Biochemist: A leucine on a strand near the target's N-terminus lies in the middle of this site. The target is a bacterial Fe2OG dioxygenase domain-containing protein: MNQPDLLINDLFLLNSHSLFDSLISIINWDERILARKTASFGSPYNYSNISYDSCPMLNELLPIIDRLEENFGFRPNNCLVNYYTNGNSTMGFHSDSIDELMDDTGISIISLGAERIITFQNKQDKSIEHSYLLKSGSLLFMPQKTQQYWKHGILKQPETFGRISLTFRLLV

The starting design is a 67-residue minibinder: SRRRTGTIQFIGNFDPRRAERFARAFESASPSASASVSSSSPSSTTLTFEYDDDDEAVLRLLRRLLR

Predicted structure:
Amino acid sequence: MNQPDLLINDLFLLNSHSLFDSLISIINWDERILARKTASFGSPYNYSNISYDSCPMLNELLPIIDRLEENFGFRPNNCLVNYYTNGNSTMGFHSDSIDELMDDTGISIISLGAERIITFQNKQDKSIEHSYLLKSGSLLFMPQKTQQYWKHGILKQPETFGRISLTFRLLV
Amino acid sequence: SRRRTGTIQFIGNFDPRRAERFARAFESASPSASASVSSSSPSSTTLTFEYDDDDEAVLRLLRRLLR
């Protein structure tokens, strides 16, 4: 596969900066990961050797979950939030685990705040890379198969301000 | 009311005909709605759309864009 399977809607949310500010204000961030701050809502989830216990879904995210269900035909039950406080905050190349995902579902990433570049690297040929700009209010959808063939990461982007990503999954 | 321009990229194995079907539905929903489809490669199709952000018929369609 020479390109990852992706769907990118760059105008999914109209009021993304308002939501960014609200989430910064209300979320109690987990700081156990050095590179970025995190929080998990909904069903329990394990990420980066960290366990996140069950937590009620954040009311501010419910309208987004409704739209994701309408767009993709399944309703996410977990949201992992990543807060990249500035351009030195990163996410190293990895693939998301698919063992916990409901069959025939994918992963939706909503971006808020500063624009960041996501880079996909082919697992069988590291010289094959594709990068995409994640604008505030954008949706990136990845079918499960993308994780089988591609790693992805958010690399350093000097002199940028903070970004929140909302990663929605339907966990079993 | 503001005029918005957005894009949806269908990359890899996504069916490019989804973009064409949406473009036809989008323009049928409102006289002020416009859409176009272009392909930069066999595996990359871009839907570009414009609409007024107070147009409820268009907003309802955008909620269901990927069905």

How do they meet?

Structural biologist: Every structure and outcome here is a computed view of the interface, with no laboratory measurement behind it. The binder's first strand pairs with the target strand carrying that leucine, L7, while its tail lies against target helix residues E70, N71 and F72. Each candidate is compared with the baseline, the best design so far.

Biochemist: What does L to F at position 66, in the binder's tail, do?

Structural biologist: It ranks higher and becomes the baseline. Both side chains touch target L7, N71 and F72, and the backbone hydrogen bond to N71 remains. The larger ring may fill this mostly hydrophobic patch more fully.

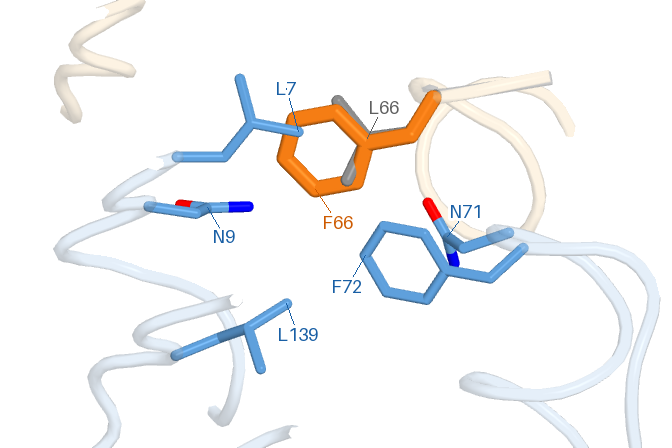
L to F at position 66, with the old side chain gray, the new one orange, and target L7, N9, N71, F72 and L139 blue. In every panel, a dashed line is a polar contact in that particular model; only those that persist from model to model count as bonds in the text.

Biochemist: And T to N at position 7 with Q to I at position 9?

Structural biologist: Predicted binding is reduced, so neither stays. These first-strand positions keep their backbone pairing with target D10 and I8, and the asparagine still hydrogen-bonds to D10. The contacts don't explain the drop.

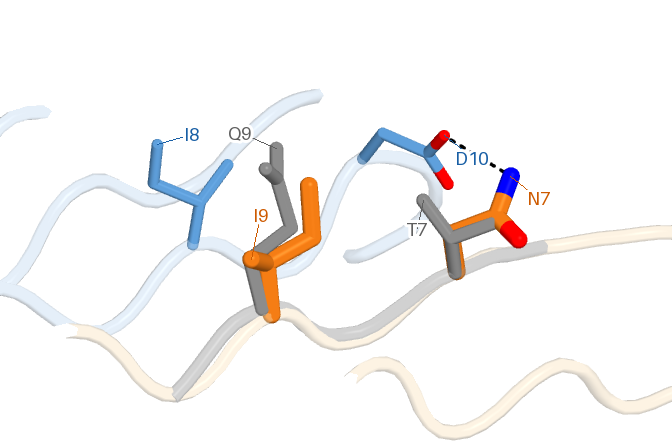
T to N at position 7 and Q to I at position 9, beside target I8 and D10.

Biochemist: What about R to E at position 4, F to L at position 14 and R to M at position 67?

Structural biologist: The candidate ranks about the same, and the baseline stands. Binder position 4 lets go of target L14, and loop position 14 loses target F141, while the methionine reaches target L7 and F72. Gains and losses may cancel.

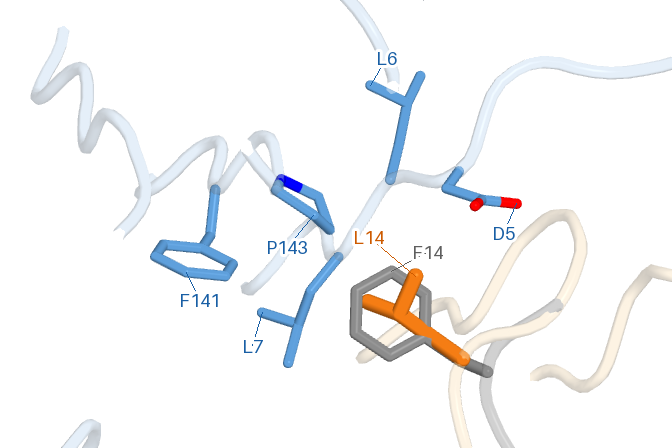
F to L at position 14, among target D5, L6, L7, F141 and P143.

Biochemist: How does F to Y at position 10, in the first strand, fare?

Structural biologist: It is predicted to bind worse and is set aside. Either ring rests on target L7. Elsewhere, binder R4 loses target L14 and binder R63 loses its salt bridge to target E70, though how a hydroxyl would cause that is unclear.

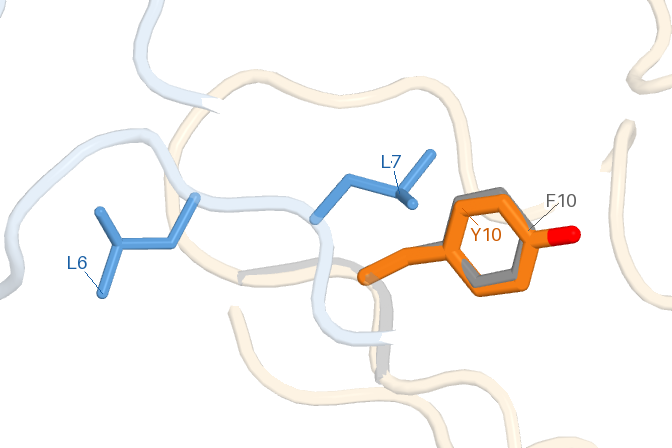
F to Y at position 10, near target L6 and L7.

Biochemist: And R to Q at position 63 with F to D at position 66?

Structural biologist: That ranks far lower and is dropped. The glutamine touches target R67 but gives up the E70 salt bridge. The aspartate loses target L7 and F72 and only grazes N71. A charge facing that hydrophobic patch is plausibly costly, but the two swaps aren't separated.

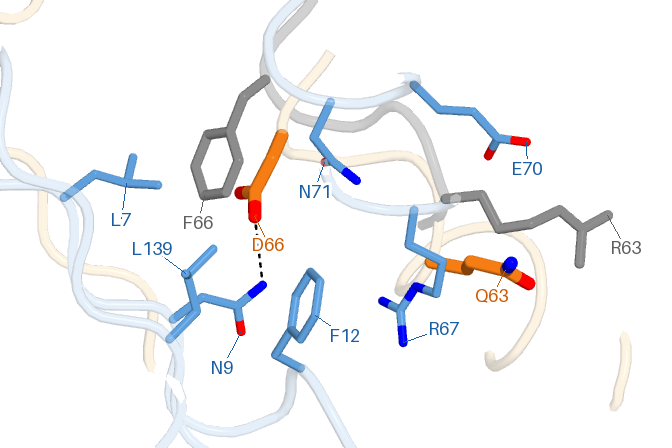
R to Q at position 63 and F to D at position 66, with target L7, R67, E70 and N71.

Biochemist: What about R to N at position 63 alone, in the second helix?

Structural biologist: Predicted binding is essentially unchanged, so arginine stays. The asparagine lacks the salt bridge but still touches target E70 and hydrogen-bonds to target R67 and N71. Neutral polar contacts seem able to replace the charge pair.

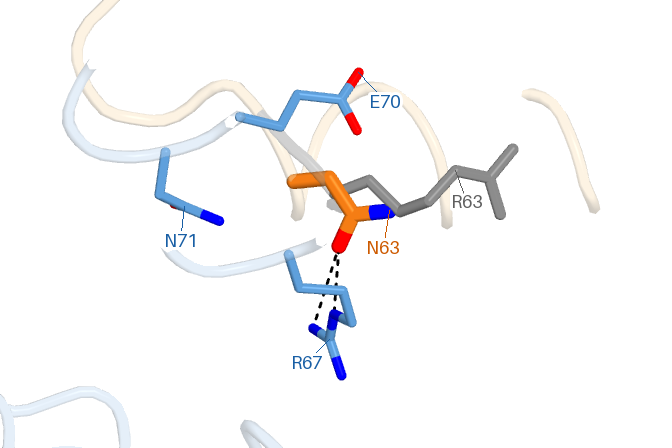
R to N at position 63, facing target R67, E70 and N71.

Biochemist: And Y to F at position 51, in the third strand?

Structural biologist: Predicted binding is improved, and the swap is kept. The tyrosine only skims target L11 and L14, whereas phenylalanine settles against both. Binder F49 also reaches target L11, and binder R4 hydrogen-bonds to the target L14 backbone. Losing the hydroxyl probably suits these nonpolar leucines.

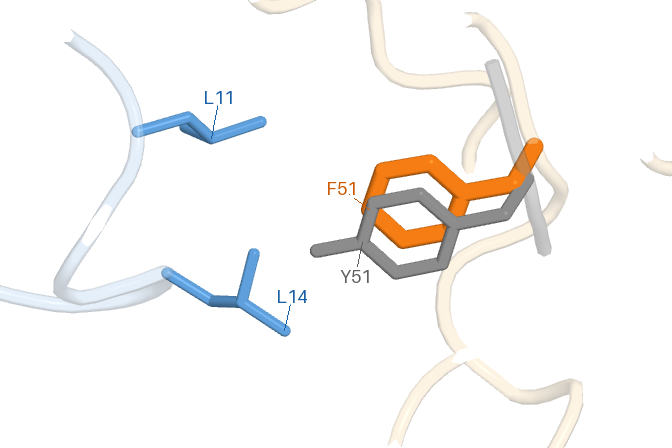
Y to F at position 51, beside target L11 and L14.

Biochemist: What happens with G to H at position 6, in the first strand?

Structural biologist: It is predicted to bind far worse, so glycine stays. Glycine hardly meets the target, while histidine hydrogen-bonds to target N9 and the L11 backbone. However, the contacts just gained by binder R4 and F49 vanish, and F51 leaves target L14. The added bulk may wedge those surfaces apart.

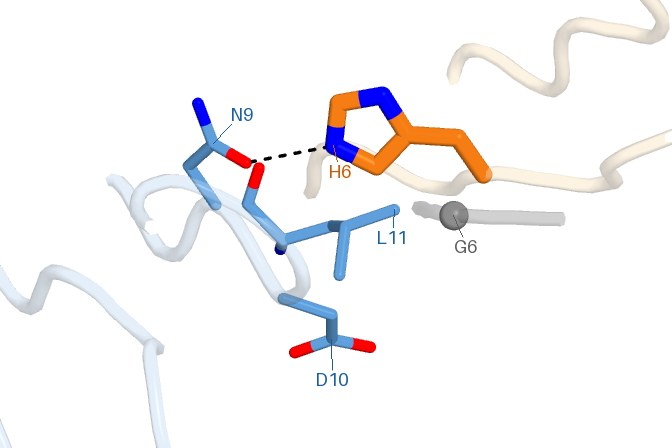
G to H at position 6, near target N9, D10 and L11.

Biochemist: And I to L at position 11 with S to D at position 43?

Structural biologist: The pair ranks higher, and both join the baseline. Like isoleucine, the leucine touches target Q3, L6 and Y132 and pairs with the L6 backbone. Loop position 43 trades a hydrogen bond to target Q3 for simple packing. These contacts don't reveal which swap helps, or why.

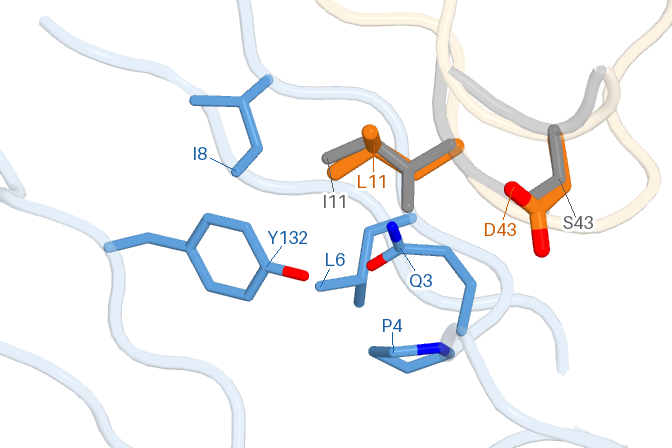
I to L at position 11 and S to D at position 43, with target Q3, L6 and Y132.

Biochemist: What about S to V at position 44, D to F at position 52 and L to V at position 61?

Structural biologist: The ranking is about level, and none is carried forward. Binder V44, in the third strand, leans on target Q3, which the serine only brushes. The other two positions have no lasting target contact before or after.

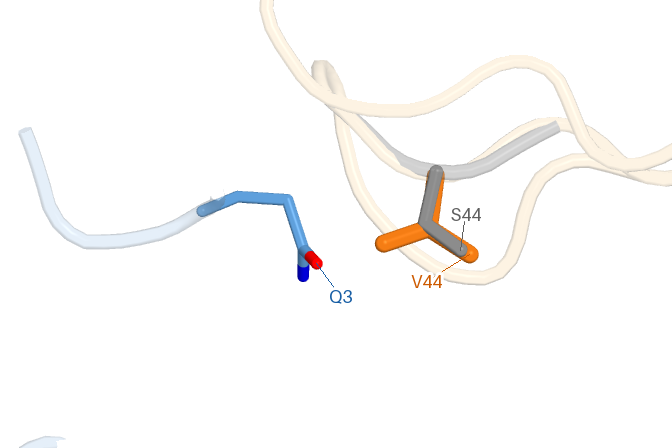
S to V at position 44, beside target Q3.

Biochemist: And G to F at position 6?

Structural biologist: It ranks lower, and glycine remains. The ring lies against target L11, but binder F49 loses that leucine and binder R4 loses its bond to target L14. As with histidine, a new contact appears to come at its neighbours' expense.

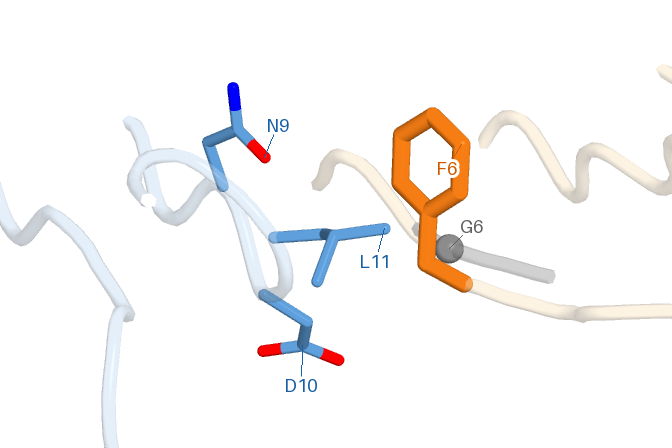
G to F at position 6, near target N9, D10 and L11.

Biochemist: How about G to A at position 6, L to T at position 11 and F to R at position 66?

Structural biologist: Predicted binding is sharply reduced, so the baseline holds. The alanine touches target L11 as binder R4 and F49 leave it. The threonine hydrogen-bonds to the target backbone but stops packing against L6 and Y132. The arginine loses target L7, N71 and F72. Several hydrophobic contacts go at once, so no single swap can be blamed.

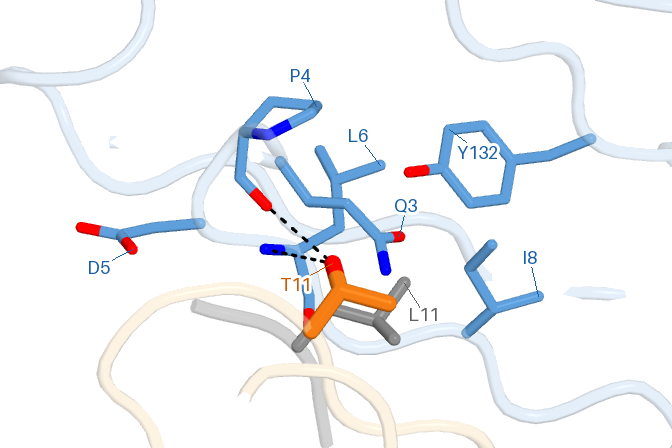
L to T at position 11, among target Q3, P4, L6 and Y132.

Biochemist: And F to Y at position 10, S to V at position 44 and V to A at position 58?

Structural biologist: This candidate is predicted to bind better, and all three are kept. The tyrosine stays on target L7, the valine meets target Q3, and helix position 58 remains off the interface. Binder L11 gains target I8 and binder F66 gains target L139, although F51 loses target L14. On earlier baselines, the tyrosine alone ranks lower and the valine belongs to a neutral set. The combination may subtly reseat the binder, but no one swap earns the credit.

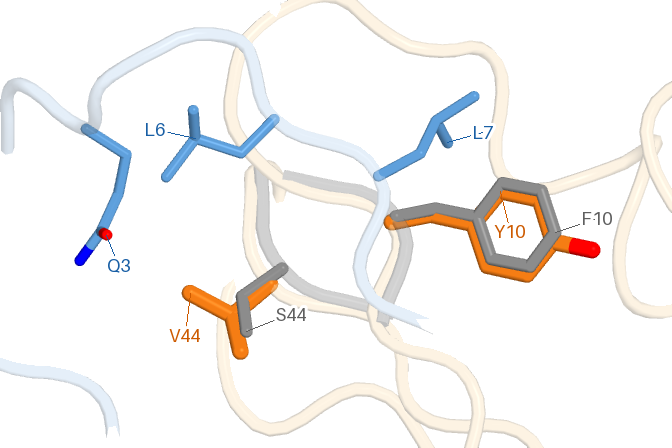
F to Y at position 10 and S to V at position 44, with target Q3, L6 and L7.

Biochemist: What about D to E at position 43 with R to P at position 63?

Structural biologist: Together they rank lower and are discarded. Either acid touches target Q3. The proline still meets target E70 but loses the salt bridge and the contact with target R67. Since asparagine is tolerated without that bridge, helix distortion is a likelier cause, though the glutamate may contribute.

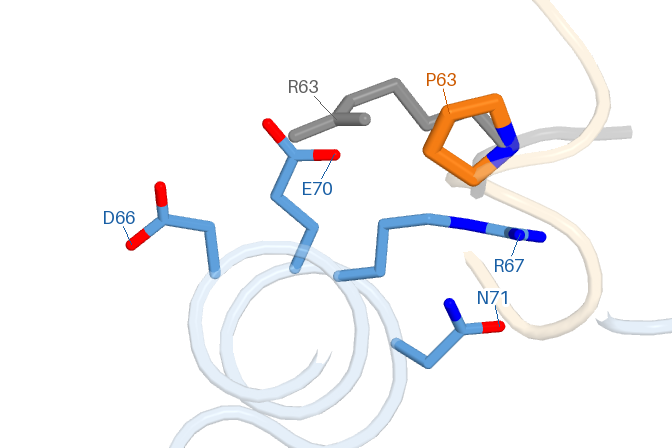
R to P at position 63, facing target D66, R67, E70 and N71.

Biochemist: And L to G at position 11?

Structural biologist: Predicted binding is reduced, so leucine stays. Backbone pairing with target L6 survives, but packing against target L6, I8 and Y132 goes, along with a hydrogen bond from binder N13 to target D5. The side chain apparently adds something that strand pairing cannot supply.

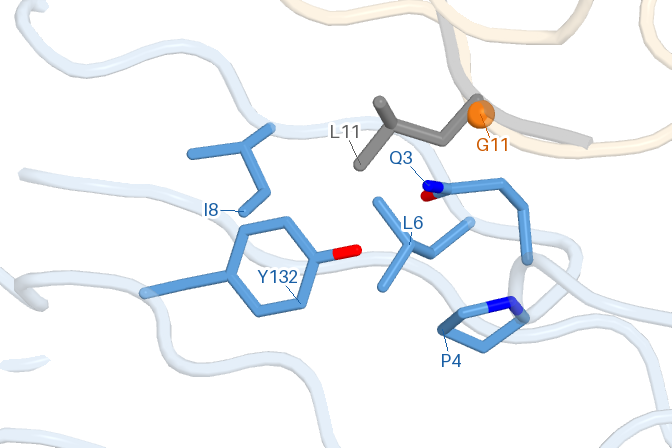
L to G at position 11, near target L6, I8 and Y132.

Biochemist: What does R to P at position 64 do?

Structural biologist: It is predicted to bind worse and isn't adopted. The arginine rests against target E70, while proline only grazes E70 and N71. Lacking a backbone amide hydrogen, proline may also unsettle the end of the binder's second helix.

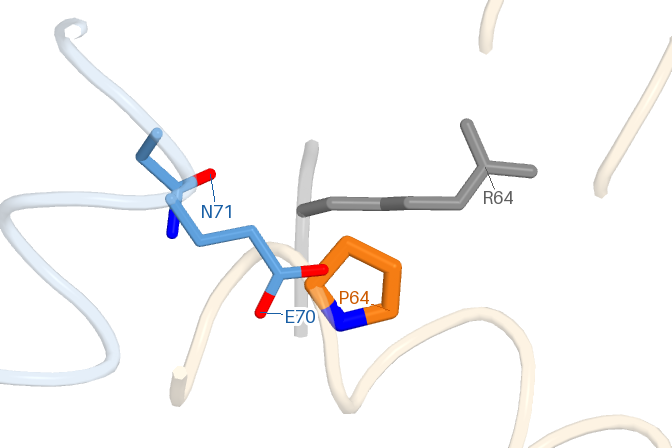
R to P at position 64, beside target E70 and N71.

Biochemist: Which design comes out best overall?

Structural biologist: The one carrying Y10, L11, D43, V44, F51, A58 and F66. It ranks far higher than the start, and its interface is predicted with confidence: SRRRTGTIQYLGNFDPRRAERFARAFESASPSASASVSSSSPDVTTLTFEFDDDDEAALRLLRRLFR

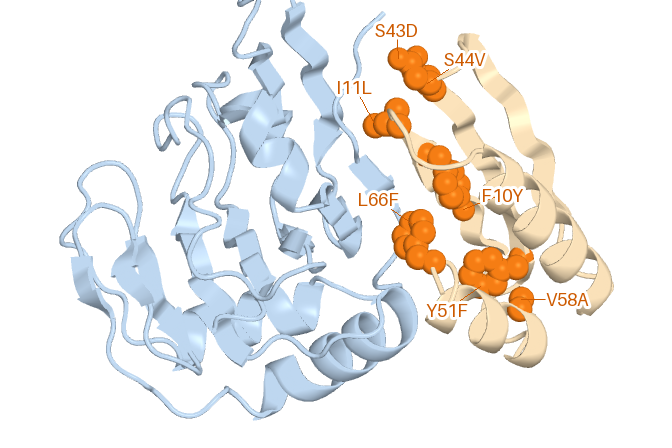
The whole final complex, with the target pale blue, the binder pale orange and side chains that differ from the start as orange spheres.

Biochemist: So what does this target want from a binder?

Structural biologist: The predictions favor a strand whose positions 7, 9 and 11 pair with the backbone of target D10, I8 and L6, with hydrophobic packing around it. That means an aliphatic side chain such as leucine at binder position 11, against target L6, I8 and Y132. It also means phenylalanine at 66, against target L7, F72 and L139, and at 51, joining binder F49 on target L11. Binder rings at 10 and 14 cover target L7 too, though their ideal identities are less settled. Position 63 accepts arginine or asparagine opposite the polar face of the target helix.

The predictions disfavor bulk in place of binder G6 and proline at 64. Less certainly, since these swaps come with others, they disfavor charge at 66, threonine at 11 and proline at 63.